Q: What is the target, and where does the binder sit?

A: It is the protein component of ribonuclease P from an unclassified Ignavibacteriota bacterium. A helical, 63-residue minibinder lies across strands, helices and loops where hydrophobic side chains mix with lysines and arginines.

Q: The target sequence is MNSLTPLMVPIKGHDSFKRVLAKGIIVRTDNFLGSFVPNTRKIEPVCFGISIPKRHAKKAVVRNRTKRLVKESLISLAQNEKEKLLTFEEFVLIRTVKLPSHPKLVRLDDVKSEIYALFGKAMMRIG

The starting binder is NDDDDDDWDDFVDRFLRVMEPLERIFRRLSRRLSEGVKERLREILDEILFSILKAMARLFENQ

Predicted starting complex, target first:
């Protein structure tokens, strides 16, 4: 395996986030929304964005933990279902519902389940 | 970090202010609807909501 090139990189800049929203296929779960731009050539790296609005988590520790758990979920997806991750050249994931005040109440299993569901729904929209 | 995304935070906040009233209307109406009708209503409201989001993204991108 040639692992010197990253599989996914973060999106830089606010205009890039808005561009992905305008262009992408939008799907939702109970607590997240995602916009996914198809990658018909399956070229790496893919670009991702994660938004945890201050409206939904006033404490930075809660926002940062949630972003970390979303990134961990994407890494898990890349390990277990790489083809689904590579289907989309760019995507943005947004938390749409309030988070608990205590960072430990944000649980990896819950976040991972929703991230997997977003990709599943996005796959269904192109298929 | 979050502080570098002030314009993005404002954009998302404006969208959520549109989304929240629609979600409240959905919850209120859903109490009186069968499961099939709830699902159809969800689909219709999502179509409207996502169209608004795309329009907002295009509008603010061009300004």
């Amino acid at each position: 395996m040639n692992s010197l090139t990253p599989l996914m990189v973060p999106i830089k800049g606010h205009d890039s986030f808005k561009r992905v929203l305008a262009k992408g296929i939008i799907v939702r779960t109970d607590n997240f929304l995602g916009s996914f731009v198809p990658n018909t050539r399956k070229i790496e790296p893919v670009c991702f964005g994660i938004s945890i609005p201050k409206r939904h988590a006033k404490k930075a520790v809660v926002r940062n933990r949630t972003k970390r758990l979303v990134k961990e979920s994407l890494i898990s997806l890349a390990q277990n279902e790489k083809e689904k991750l590579l289907t989309f050249e760019e995507f943005v994931l947004i938390r749409t519902v309030k988070l608990p005040s205590h960072p430990k109440l944000v649980r990896l299993d819950d976040v991972k389940s929703e991230i997997y569901a977003l990709f599943g729904k996005a796959m269904m929209r192109i298929g | 970090n979050d502080d570098d995304d002030d314009d993005w935070d404002d954009f998302v906040d404006r969208f959520l202010r549109v989304m929240e009233p629609l979600e409240r209307i959905f919850r209120r109406l859903s109490r009186r609807l069968s499961e099939g009708v709830k699902e159809r209503l969800r689909e219709i409201l999502d179509e409207i909501l996502f169209s608004i989001l795309k329009a907002m993204a295009r509008l603010f991108e061009n300004q």

What kind of evidence is there?

A: All structures and outcomes here are model predictions, untested by experiment. Each variant is compared with the parent sequence, the best design so far.

Q: What does D13→N / E23→M / K54→R do? Binder D13 and E23 form salt bridges with target R55 and R28, while binder K54 touches target I26 and hydrogen-bonds to the backbone of A22 and G24.

A: It comes out behind in the prediction. The new arginine keeps the backbone bonds, but N13 and M23 merely rest against their target arginines. Losing the charge pairs may be the cost, though no edit is isolated.

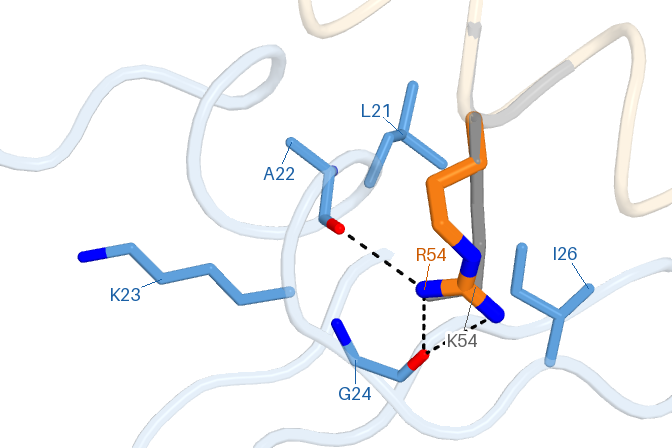
K54→R beside target A22, G24 and I26, with the old side chain gray, the new one orange and target residues blue. Only one of the repeated predictions is pictured each time, with dashes for its possible hydrogen bonds; the description keeps to bonds found in a majority of the models.

Q: And F50→E, in the binder's second helix? The ring lies against target I26, V27 and R28.

A: That is a predicted loss. Glutamate still touches I26 and pairs with target R125, but this probably cannot replace a broad hydrophobic face on the strand.

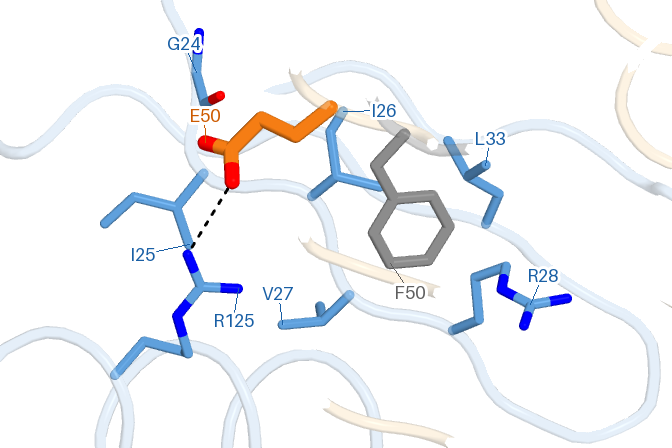
F50→E with target I26, V27, R28 and R125.

Q: What about W8→F, in the first helix? The tryptophan contacts target F17, K18, L21, S51 and I94, hydrogen-bonding to S51.

A: The edit is predicted to be advantageous and joins the parent sequence. F8 gives up K18, L21 and the hydrogen bond but reaches target G49, I50 and V92, while binder D9 now bonds to S51. The smaller ring may settle more easily against the strands.

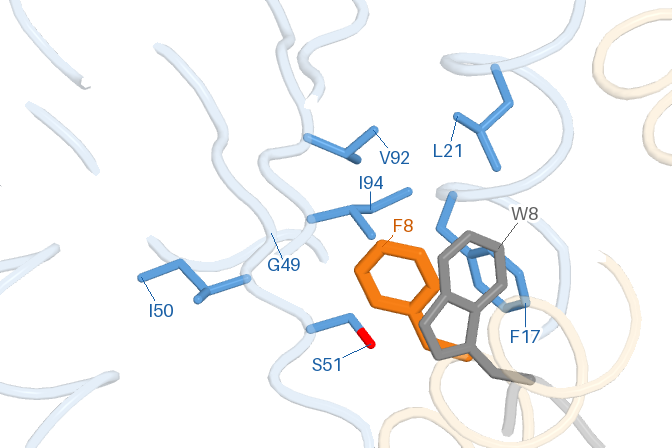
W8→F among target F17, G49, I50, S51, V92 and I94.

Q: With F8 in place, how does F50→E fare? Here the ring covers target I26, R28 and L33.

A: The predicted loss is large. E50 again touches I26 and pairs with R125, and binder K54 loses its bond to target A22. A carboxylate seems ill suited to this hydrophobic patch.

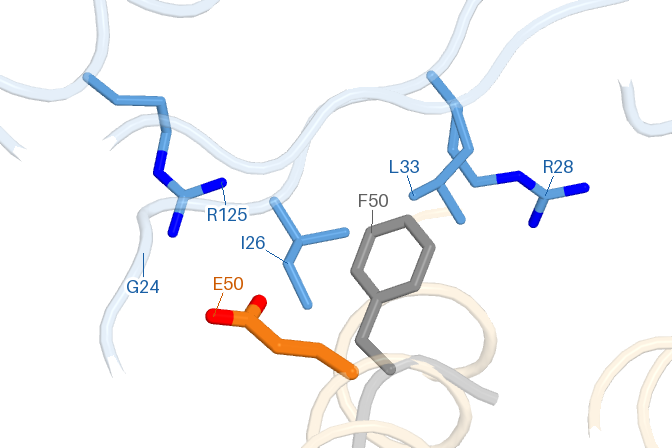
F50→E near target I26, R28, L33 and R125.

Q: What happens with D9→E, given the aspartate's hydrogen bond to target S51?

A: It is predicted to be tolerated, with no real change, so the parent sequence stays. The longer side chain drops that bond and only grazes target P53, suggesting the bond is dispensable.

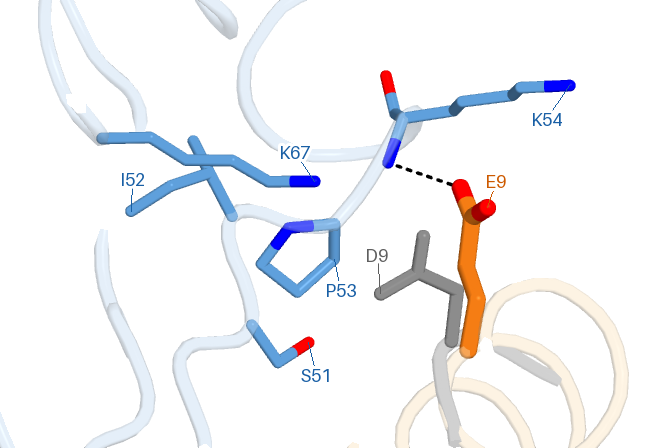
D9→E beside target S51 and P53.

Q: And R17→D? This binder arginine sits near target R55, another positive charge.

A: The variant comes out ahead in the prediction and becomes the parent sequence. D17 forms a salt bridge with R55, and binder D13 adds a backbone hydrogen bond to it. Turning repulsion into attraction is the likely reason.

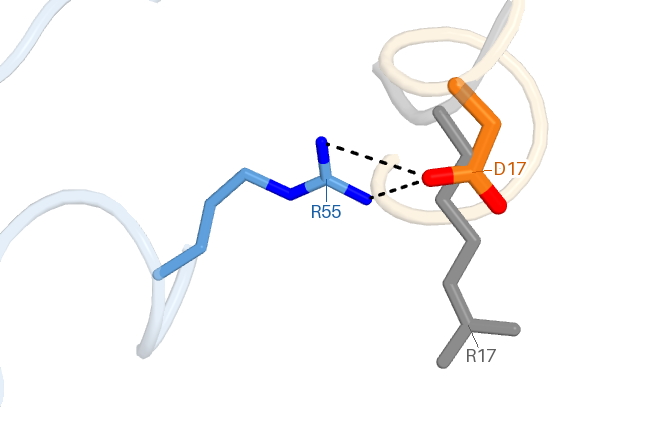
R17→D facing target R55.

Q: What does D17→W do at that salt bridge with target R55?

A: It is predicted to be damaging. Tryptophan hardly reaches R55, and binder D13 loses both its salt bridge and its backbone bond there. Of the residues tried here, the acid does best, which points to charge mattering more than bulk.

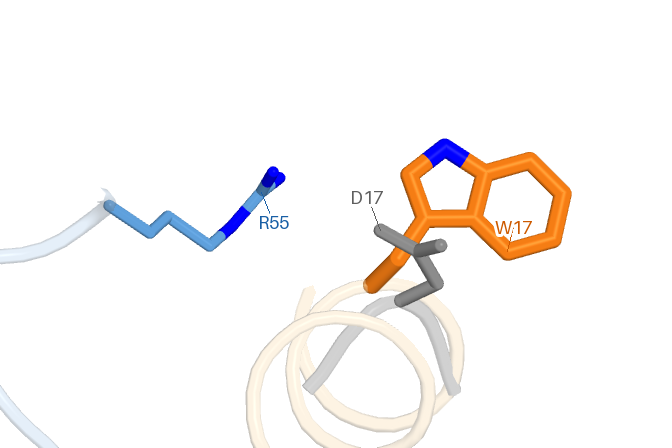
D17→W next to target R55.

Q: How about D5→E / D9→E / F26→H? Binder D9 bonds to target S51, while binder D5 and F26 have no lasting target contact.

A: Together they come out behind in the prediction. E5 brushes target K67, E9 bonds to the backbone of target K54, and H26 stays off the interface. Binder F8 shifts toward target K18 and L21. These contacts do not single out a cause.

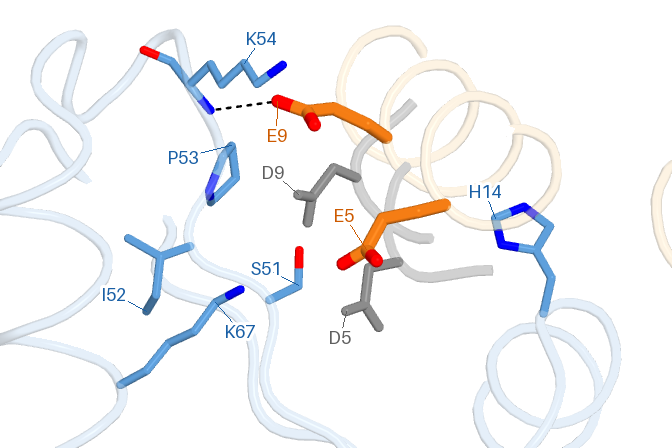
D9→E / D5→E with target S51, K54 and K67.

Q: And L16→R / L53→Y / K54→R? Binder L16 lies on target P53, R55 and H56, and binder L53 on target L21, I26 and L33. Binder K54 touches target A22 and I26 and bonds to the backbone of A22 and G24.

A: This is predicted to be severely damaging, and the binder can no longer be placed reliably. Arginine near R55 could be repelled, and tyrosine could crowd the hydrophobic patch, but the effects cannot be separated.

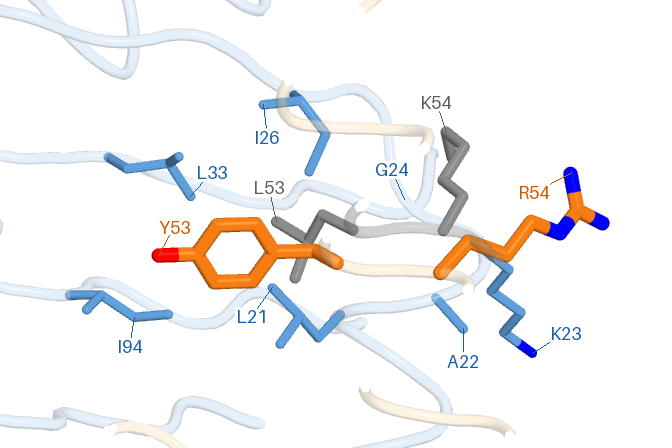
K54→R / L53→Y with target L21, A22, G24, I26 and L33.

Q: What about D7→S, where the aspartate only skims target H14 and F17?

A: The result is a predicted loss. Serine lightly touches target K18, and binder F8 leaves target G49, I50 and V92. Removing negative charge near a basic surface may contribute, though the contacts give no clear explanation.

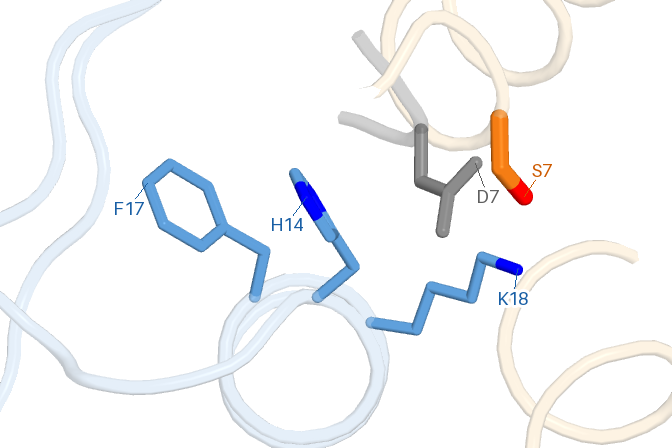
D7→S near target H14, F17 and K18.

Q: How does F50→E do in the parent sequence carrying F8 and D17? The ring still covers target I26, R28 and L33.

A: It comes out behind in the prediction here too. E50 keeps I26 and pairs with R125, while binder K54 loses its bond to target A22. The lost hydrophobic packing apparently outweighs the salt bridge in each background.

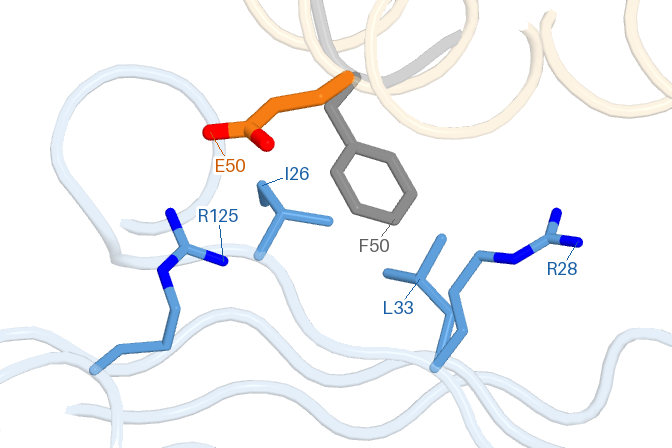
F50→E alongside target I26, R28, L33 and R125.

Q: And R42→E? Binder R42 sits close to the like charge of target R28.

A: That brings a large predicted loss. E42 scarcely contacts R28, the binder shifts position, and its F8 leaves target G49, I50 and I94. No salt bridge results from this reversal. R42 may help hold the binder's own structure, but that is conjecture.

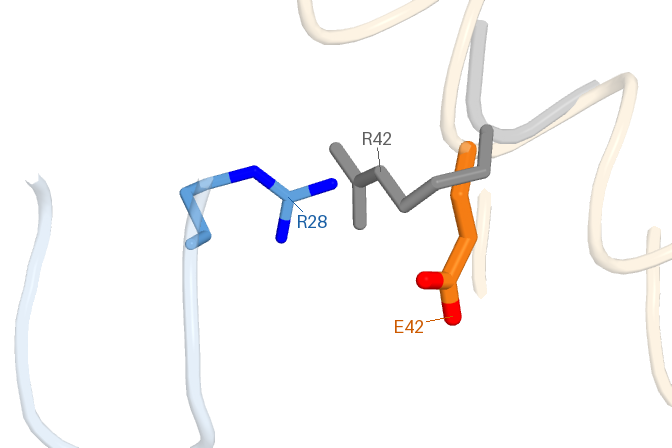
R42→E near target R28, with the old binder overlaid on the new pose.

Q: What does D46→E do to a position that forms a salt bridge with target R28?

A: It is predicted to be damaging. Glutamate keeps the charge yet makes only glancing contact with R28. Its extra methylene probably puts the carboxylate out of position.

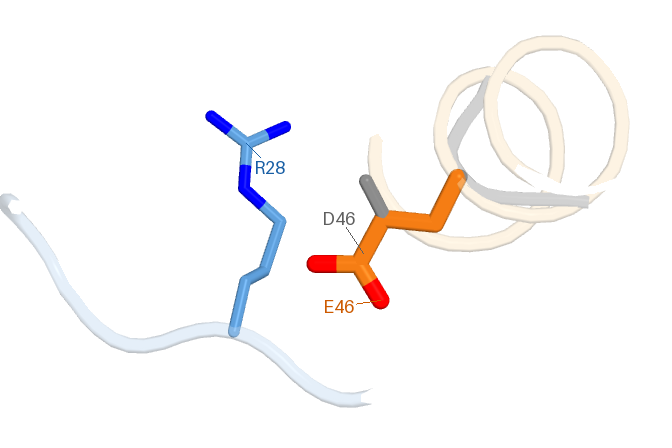
D46→E beside target R28.

Q: How about L49→D, where the leucine just brushes target R28?

A: The variant comes out far behind in the prediction. D49 does pair with R28, but binder E23 loses its own bridge there, binder L53 leaves target I26, and binder M19 leaves target T96. Aspartate may compete for R28 and disturb packing between the binder's helices.

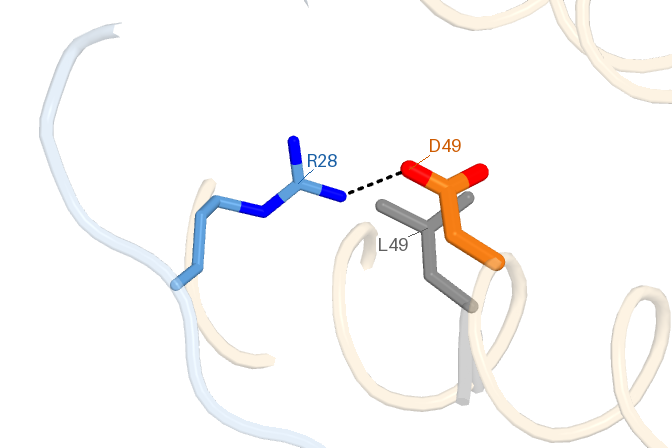
L49→D beside target R28.

Q: And D5→E / F60→Y / E61→L? Binder D5 has no stable target contact, F60 rests on target K18 with a backbone hydrogen bond, and E61 lies against target R19.

A: This is a predicted gain, and the parent sequence takes all three edits. E5 pairs with target K67, Y60 stays on K18, and L61 spreads across target D15, K18 and R19. Binder D6 also pairs with target K54, while F8 moves from target G49 and I50 toward K18 and L21. Added salt bridges and packing on the target helix plausibly help, but no single edit can take the credit.

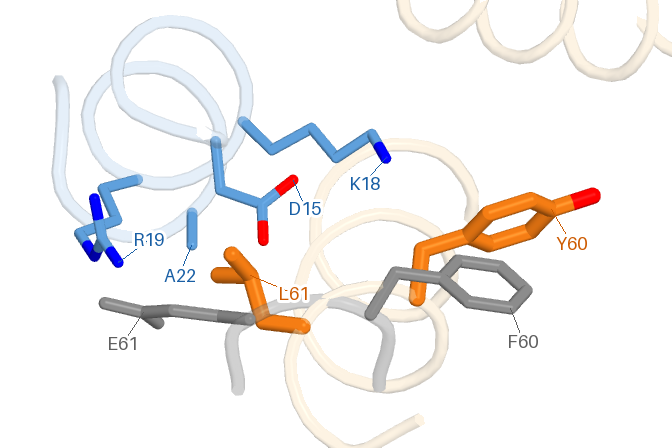
E61→L / F60→Y against target D15, K18, R19 and A22.

Q: What about N62→A, at a binder position with no persistent target contact?

A: The prediction is essentially unchanged, and the parent sequence keeps N62. Alanine also stays clear of the target, which likely explains why the edit is tolerated.

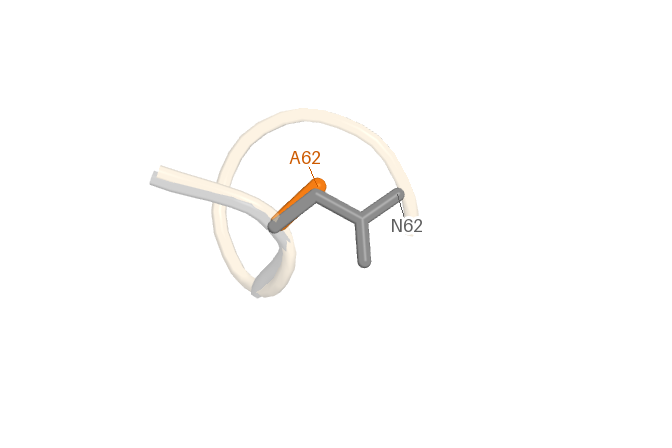
N62→A, with no target residue near enough to draw.

Q: Which design is best overall?

A: The one carrying D5→E / W8→F / R17→D / F60→Y / E61→L. It comes out far ahead of the start in the prediction, with a confidently modelled interface.

Its sequence is NDDDEDDFDDFVDRFLDVMEPLERIFRRLSRRLSEGVKERLREILDEILFSILKAMARLYLNQ

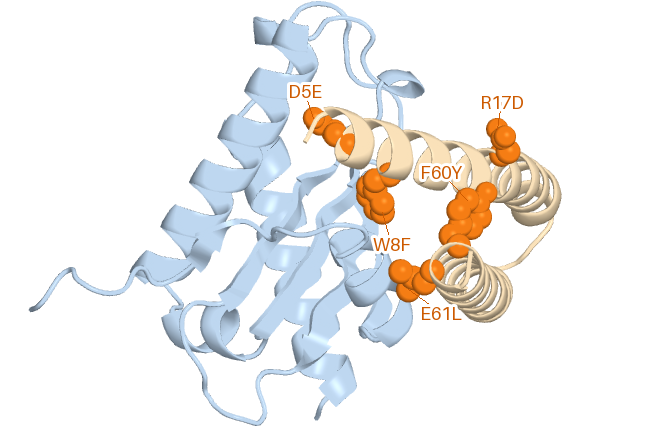
The final complex, with the target pale blue, the binder pale orange and side chains changed from the start as orange spheres.

Q: What does this target want from a binder?

A: The predictions favor hydrophobic packing bordered by well-placed acids. On the binder's first helix, they prefer phenylalanine to tryptophan at position 8, against target F17, L21 and I94. Binder L16 sits by target P53 and H56, while binder D13, D17 and E20 surround target R55.

On the second helix, binder F50 and L53 cover the patch around target I26, binder K54 bonds to the target backbone, and the short acid D46 joins binder E23 at target R28. Binder Y60 and L61, lying on target K18, are favored as a set with E5.

The predictions argue against arginine or tryptophan at binder position 17, removing the acid at 7, and lengthening it at 46. They also disfavor the acids tried at 42, 49 and 50: a nearby target arginine is not enough to make a negative charge pay off.